Designing an antibody against an archaeal DUF5678 protein

A surface that mixes acids, bases and hydrophobic side chains poses an awkward problem: a binder must cover the greasy parts without stranding the neighboring charges away from water. The site here, on a DUF5678 domain-containing protein from unclassified Candidatus Altiarchaeales, spreads that mixture across helices, strands and loops.

The target sequence: MEKTQKWREVMSKYVPEDFRYREYEGGYAVIIDKDVKFVPKDGDVVGTLEKIRSECPEKIPKLIKLHRG

The starting antibody Fv: VH: QVHLVQSGSELKKPGASVKVSCKASGYTSTNYYMKWVRQAPGQGLEWMGWISTRTGKPAYAQGFTGRFVFSLDTSVDTAFLEISSLKTEDTGIYYCATDPLFELEDDDNPPDTNYVWGRGTLVTVSS VL: QSVLTQPPSASGTPGQSVNISCSGSSSNIGRNDVYWYQQLPGTAPKLLIYRDNQRPSGVPDRFSGSKSDTSASLAISGLRSEDEADYYCATSDDSLKGQLFGGGTKLTVL

Predicted structure:
Amino acid sequence: MEKTQKWREVMSKYVPEDFRYREYEGGYAVIIDKDVKFVPKDGDVVGTLEKIRSECPEKIPKLIKLHRG
Amino acid sequence: QVHLVQSGSELKKPGASVKVSCKASGYTSTNYYMKWVRQAPGQGLEWMGWISTRTGKPAYAQGFTGRFVFSLDTSVDTAFLEISSLKTEDTGIYYCATDPLFELEDDDNPPDTNYVWGRGTLVTVSS
Amino acid sequence: QSVLTQPPSASGTPGQSVNISCSGSSSNIGRNDVYWYQQLPGTAPKLLIYRDNQRPSGVPDRFSGSKSDTSASLAISGLRSEDEADYYCATSDDSLKGQLFGGGTKLTVL
């Protein structure tokens, strides 16, 4: 309960208030600057992060786990 | 419980080579970057680049693309810095340090194993 | 060009406060998180502040970080003699595609 509310508050910095997460709940949001890339629960989050780091070595991505309520 | 053990001091002549090791201990994942940082005598910290411990792919800072080689031996959890054609201006302390693949935006998981530094390896290059 | 500028030295007396500045640009501090490192004499650097203003476990709350536009600041309150060290800001730089350290600030506690 508290974890679900916390990540939604954090995500409000990056997506509109009425954003619908749909299939991404239980997955991850990968943040670079103000851009968001969603990774579904069964997606390859480690591979996604590694690709970002290899393409943009100056960036350390931020990760938010989208806990289901 | 995570720490980095670096090889001992080196005394070399110009033109020689040196290979500094950095053994990682207590890590449960290969999803981090090992960076190398030089500190010349009485000077500040200088980022030399990093190597992905997952892919083995290095990246070098400007000025470190020639005589400097990062490598890994994953069978013994060890990263290496090799410097060839040593010059007297290569004298300094060489640190290995870990960078995370990512940072958590959520404050519930503060870093306790990221940004770990070795004690440094002094390399002295003298005629 | 891509340089993080720190004052070379700073000083204070025990119990006082000091700020250490770190001036950068839109390609580094303006876009990327700032980290602060403490280097005690003869030792390796130690992470003091991450993500602009967060303290790792074990770092006293008298150390704090802040950032505004393209500049960052490390504040140390309640100075103690053991705070005498070199302090480095660090961040990523988009134009260099790598990491950048400030020149360092030697803090003396008198």

All structures and outcomes here are predictions from a structural model, plausible but untested by experiment. Residues are numbered sequentially along each chain, rather than by an antibody convention.

At the start, heavy CDR3 pairs its backbone with target P61 and L63. Heavy CDR1 and CDR2 meet the target helix bearing E50 and R53, while the light chain faces target D33, E58, K59 and K62. Each step makes substitutions in the working design, the best so far, and is judged against it.

Q: What does heavy F102I + light K97Y do?

A: It scores far below the working design and is dropped. Beforehand, heavy F102 rests against target L49 and L63, and light K97 against target E58. The variant cannot be placed reliably on the target, so there are no new contacts to explain the loss.

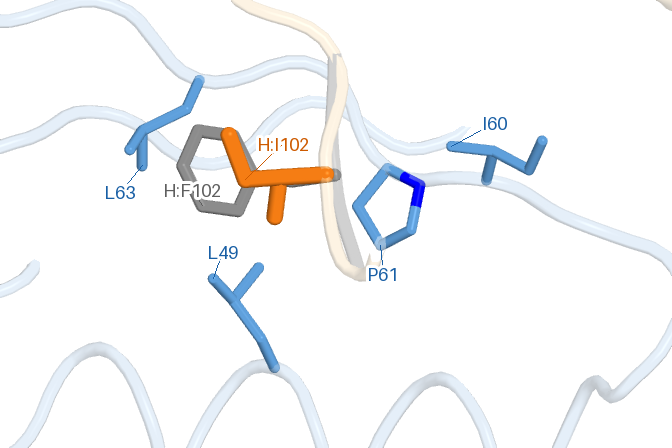
Heavy F102I beside target L49, I60, P61 and L63, with the old side chain gray, the new one orange and target residues blue. Dashes in these pictures mark polar contacts in a single prediction; a bond that most other predictions lack is treated as absent in the text.

Q: How does heavy S52M + light R31L fare?

A: It scores about level and is not kept. Heavy M52 replaces a hydrogen bond to target E50 with packing. Light L31 gives up a salt bridge to target D33 but also removes a positive charge near target K59, so loss and relief may cancel.

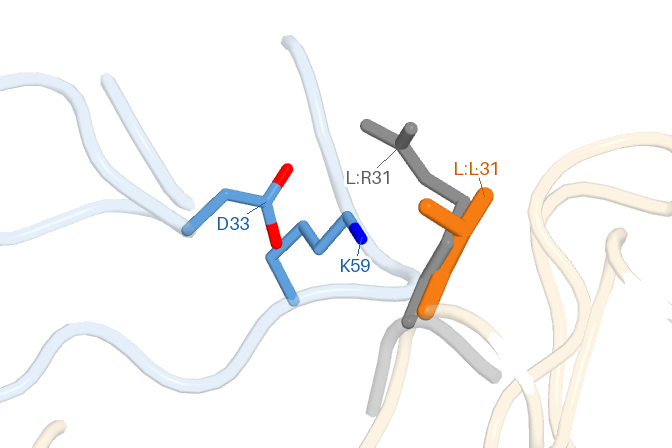
Light R31L with target D33 and K59.

Q: What about heavy E105Q + light R31Y?

A: The pair underperforms in silico. Glutamine preserves the packing and backbone pairing of heavy E105, but loses its salt bridge to target K13 and hydrogen bond to target Y14. Light Y31 lies against target D33 without arginine's salt bridge. The missing polar interactions are a likely cost.

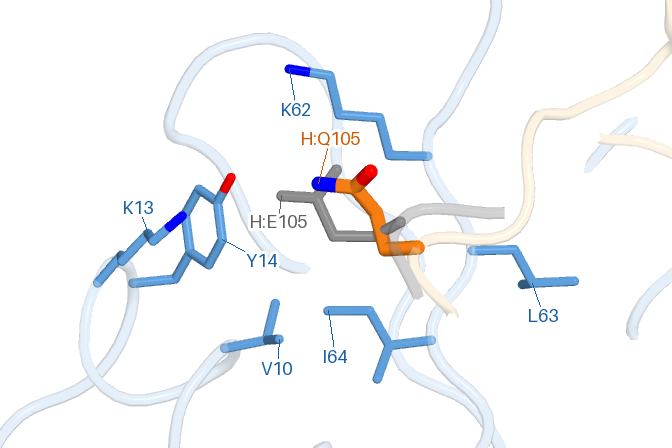
Heavy E105Q among target V10, K13, Y14, K62 and I64.

Q: What happens with heavy E105W + light D94Y?

A: This step is computed to be unfavorable. Heavy W105 still touches target V10, K62 and I64, but bulk apparently cannot replace the bonds to target K13 and Y14. In light CDR3, Y94 forfeits a salt bridge to target K59 and only grazes target E58.

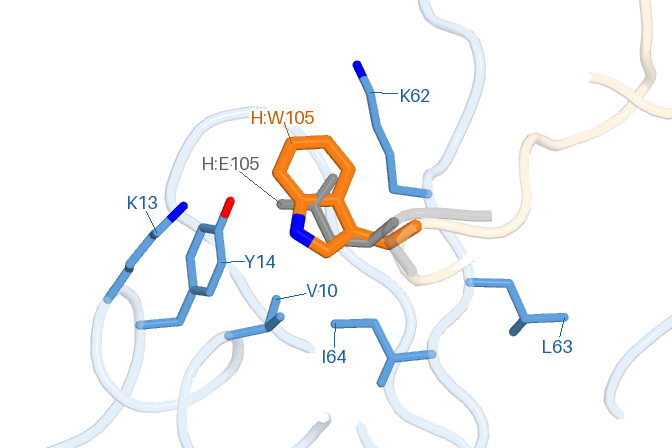
Heavy E105W among target V10, K13, Y14, K62 and I64.

Q: And heavy E103Y + light D94Y?

A: It scores below the working design, which is still the starting antibody. Heavy Y103 retains the backbone bonds and the contact with target I60. Light Y94 now leans on target E58, but its position's salt bridge to target K59 disappears, as does the one between light D33 and target K62. That suggests the cost lies on the light side.

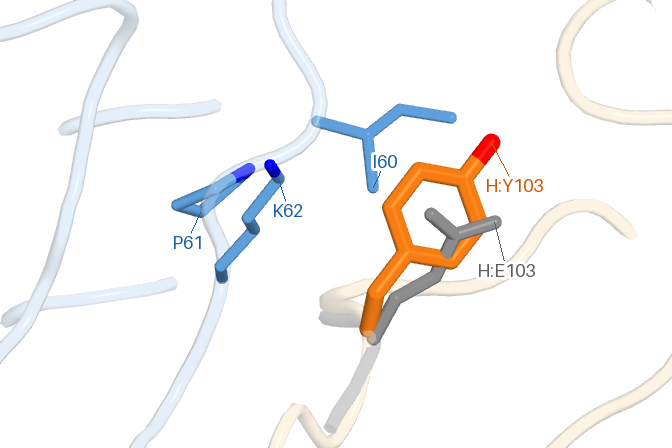
Heavy E103Y beside target I60, P61 and K62.

Q: What comes of heavy D99E + heavy F102Y?

A: It outperforms the working design in silico, and both substitutions carry forward. Heavy D99 has no steady partner on the target, whereas glutamate, one carbon longer, forms a salt bridge with target R53 and touches target I60. Heavy Y102 keeps an aromatic ring on target L49 and L63 and adds P61. Either change could contribute.

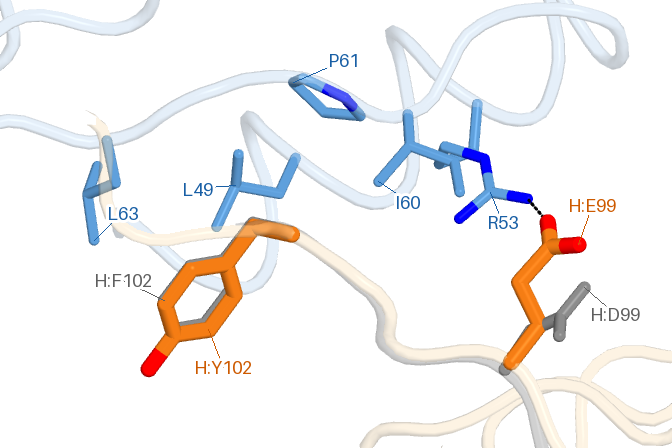
Heavy D99E and F102Y with target L49, R53, I60, P61 and L63.

Q: Where does heavy W50D + heavy Y102I land?

A: Far below the working design. In heavy CDR2, W50 covers target P57 and hydrogen bonds to its backbone; aspartate instead pairs with target R53. Heavy I102 holds only target L63. The antibody shifts, gaining some contacts while heavy Y33, S52 and R54 let go of target E50. The aromatic rings may help seat the binder, though their roles are not separated here.

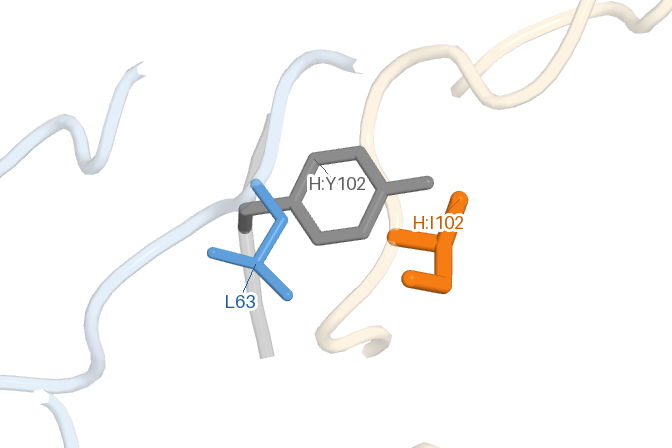
Heavy Y102I beside target L63, with the old binder laid onto the new pose.

Q: What is the effect of heavy R54H + light N32W?

A: It is computed to be strongly unfavorable. Heavy H54 touches target V46 and E50, as arginine does. Light W32 trades a hydrogen bond to target K59 for packing against target I32, D33 and K59, while heavy E99 and E103 lose touch with target I60. The large ring in light CDR1 may disturb the neighboring fit.

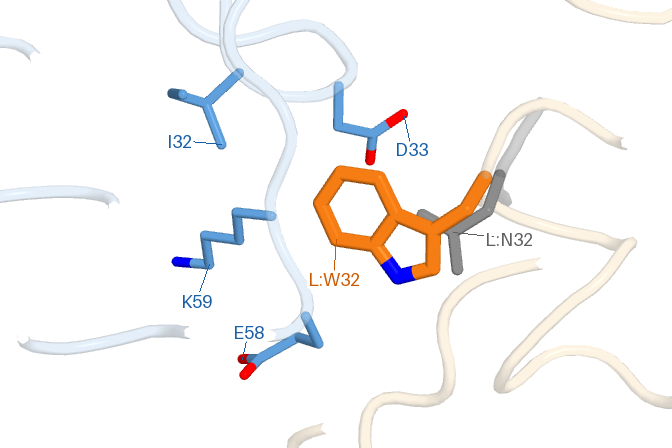
Light N32W with target I32, D33, E58 and K59.

Q: How does heavy Y33T + light G98D compare?

A: It is computed to be roughly neutral and is left behind. Heavy T33 loses tyrosine's hydrogen bond to target E50 and scarcely reaches target R53. Light D98, like glycine, only brushes target E58. A new hydrogen bond from light Q99 to that residue's backbone may offer some compensation.

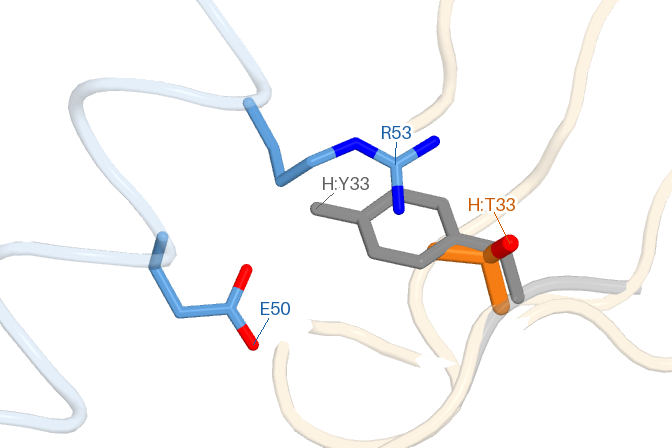
Heavy Y33T beside target E50 and R53.

Q: What follows from heavy P100Q + heavy E105S?

A: The variant underperforms in silico. Both positions keep their backbone hydrogen bonds, but serine's side chain reaches only target I64. Gone are glutamate's salt bridges to target K13 and, in this working design, K62, along with its hydrogen bond to target Y14 and much of its packing. Those losses are the likelier explanation.

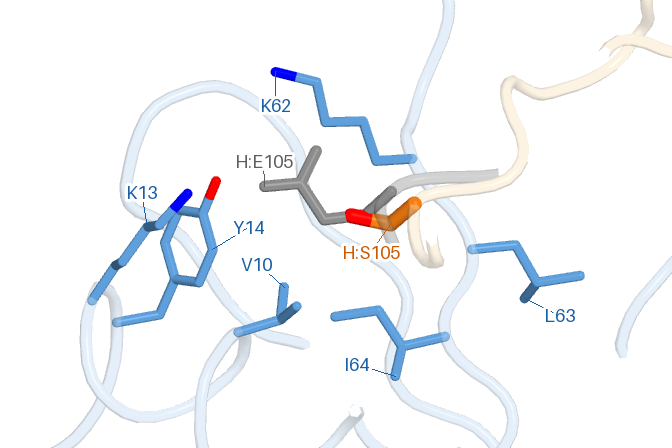
Heavy E105S among target V10, K13, Y14, K62 and I64.

Q: What does heavy L104W + light S92A do?

A: It scores above the working design and replaces it. Heavy L104 hardly meets target L63, while tryptophan lies against both L63 and Y28 on the target's strands. Light A92 stays against target E58 but loses a hydrogen bond to its backbone. The broader hydrophobic contact plausibly drives the gain, although neither substitution is tested alone.

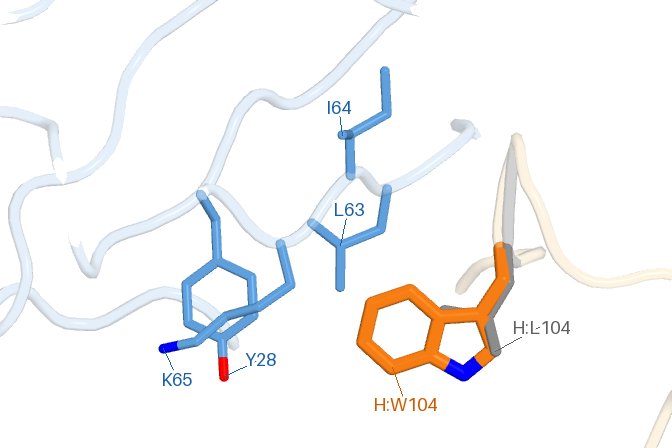
Heavy L104W with target Y28, L63, I64 and K65.

Q: How does light D94Y + light K97Q fare?

A: The pair is computed to be unfavorable. In the working design, light D94 and K97 form salt bridges with target K59 and E58 respectively, matching adjacent opposite charges. Their neutral replacements merely skim this loop, and heavy W47 and W50 lose interactions with target P57. Charge matching appears to matter here.

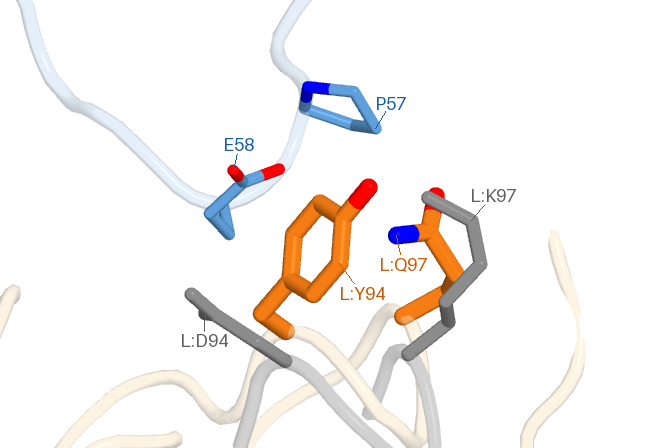
Light D94Y and K97Q near target P57 and E58, with the old binder laid onto the new pose.

Q: What about light R51Y + light G98D?

A: It roughly ties in silico, so the working design stands. In light CDR2, Y51 removes a positive charge near target K62 but makes little contact, and light D98 stays at the fringe of target E58. The apparent repulsion may cost little to begin with.

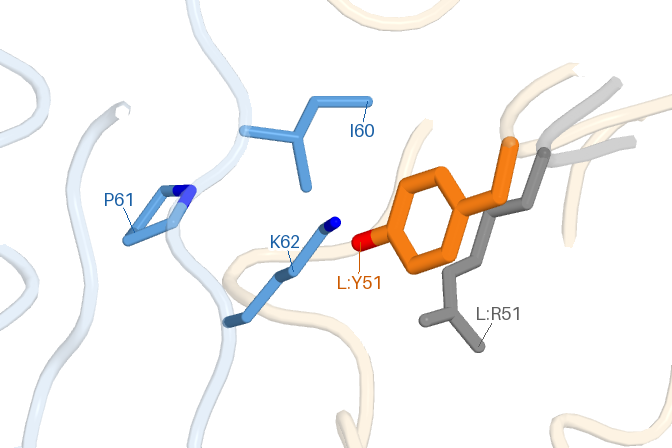
Light R51Y beside target I60, P61 and K62.

Q: What happens with heavy Y102F + heavy E103Y?

A: It scores on a par with the working design and is not adopted. Heavy F102 covers the same target residues as tyrosine, suggesting that the ring matters more than its hydroxyl. Heavy Y103 preserves the backbone pairing. Light D33 again loses its salt bridge to target K62, which points to light D94Y as the likelier liability in its earlier pairing with heavy E103Y.

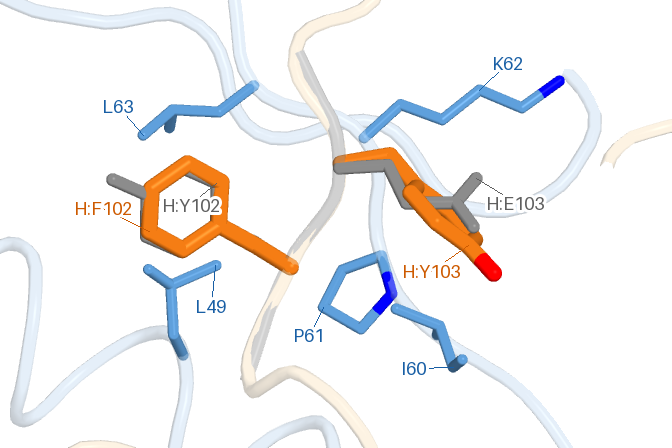
Heavy Y102F and E103Y with target L49, I60, P61, K62 and L63.

Q: What comes of heavy Y102E + heavy Y115F?

A: This step underperforms in silico. Heavy F115 keeps tyrosine's contact with target I60. Heavy E102 loses target P61 and sets a carboxylate against target L49 and L63, where the cost of shedding water probably goes unrepaid.

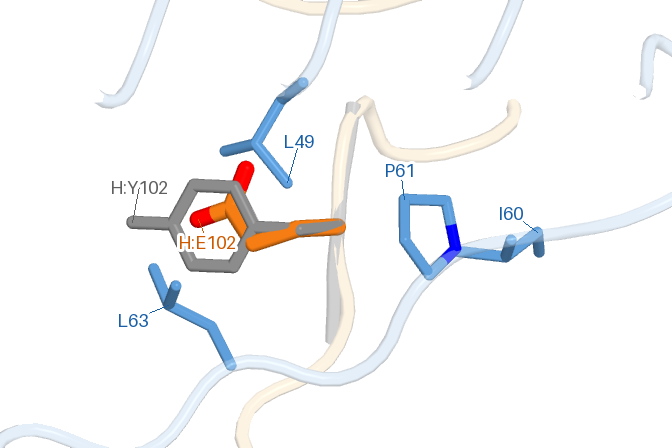
Heavy Y102E beside target L49, I60, P61 and L63.

Q: How does heavy L101V + light G98A compare?

A: The computed result is essentially unchanged, and neither substitution is kept. Heavy V101 still meets target L49 and gains a backbone hydrogen bond to target R53, perhaps offsetting the contacts that it and heavy S52 lose with target E50. Light A98 remains marginal to the interface.

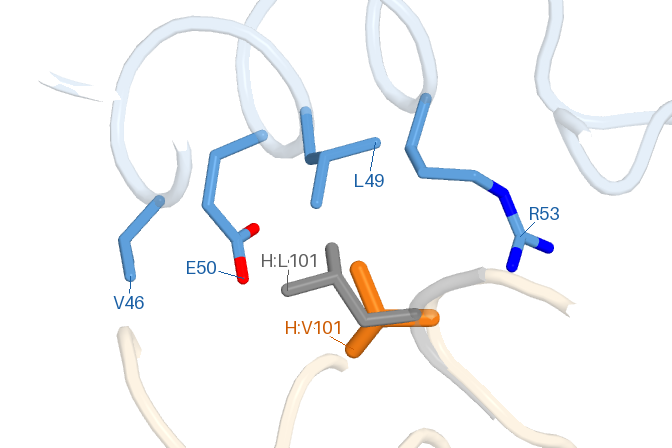
Heavy L101V with target V46, L49, E50 and R53.

The best design overall carries heavy D99E + heavy F102Y + heavy L104W + light S92A, and it far outperforms the starting antibody in silico.

Its sequence: VH: QVHLVQSGSELKKPGASVKVSCKASGYTSTNYYMKWVRQAPGQGLEWMGWISTRTGKPAYAQGFTGRFVFSLDTSVDTAFLEISSLKTEDTGIYYCATEPLYEWEDDDNPPDTNYVWGRGTLVTVSS VL: QSVLTQPPSASGTPGQSVNISCSGSSSNIGRNDVYWYQQLPGTAPKLLIYRDNQRPSGVPDRFSGSKSDTSASLAISGLRSEDEADYYCATADDSLKGQLFGGGTKLTVL

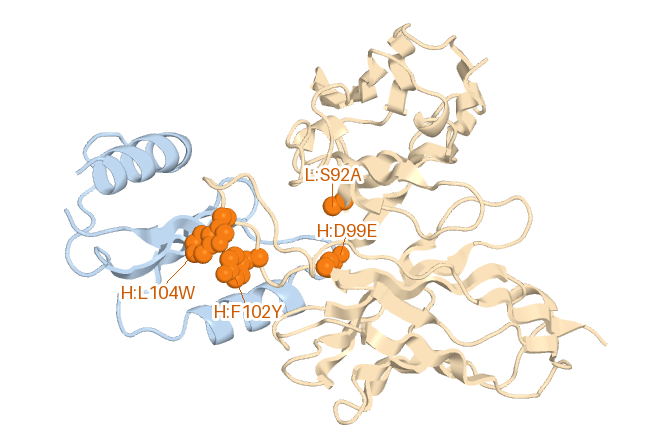
The final complex, with the target pale blue, the binder pale orange and side chains that differ from the start shown as orange spheres.

Against this target, the predictions favor a heavy CDR3 that pairs its backbone with target P61 and L63 through heavy positions 103 and 105. Around that pairing, they favor phenylalanine or tyrosine at heavy 102 over target L49, P61 and L63, and tryptophan at heavy 104 against target Y28 and L63. The preferred charges have both the sign and the reach to meet a partner: heavy E99 for target R53, heavy E105 for target K13 and Y14, and light D94 and K97 for target K59 and E58.

Because substitutions come in pairs, these individual preferences remain inferences. Heavy 33, 52, 101 and 103 and light 31, 51 and 98 appear to tolerate some change. The predictions favor keeping heavy W50 on target P57 and a small polar side chain at light 32. They disfavor isoleucine or glutamate at heavy 102, and neutral replacements, large or small, for the charges at heavy 105 and light 94 and 97.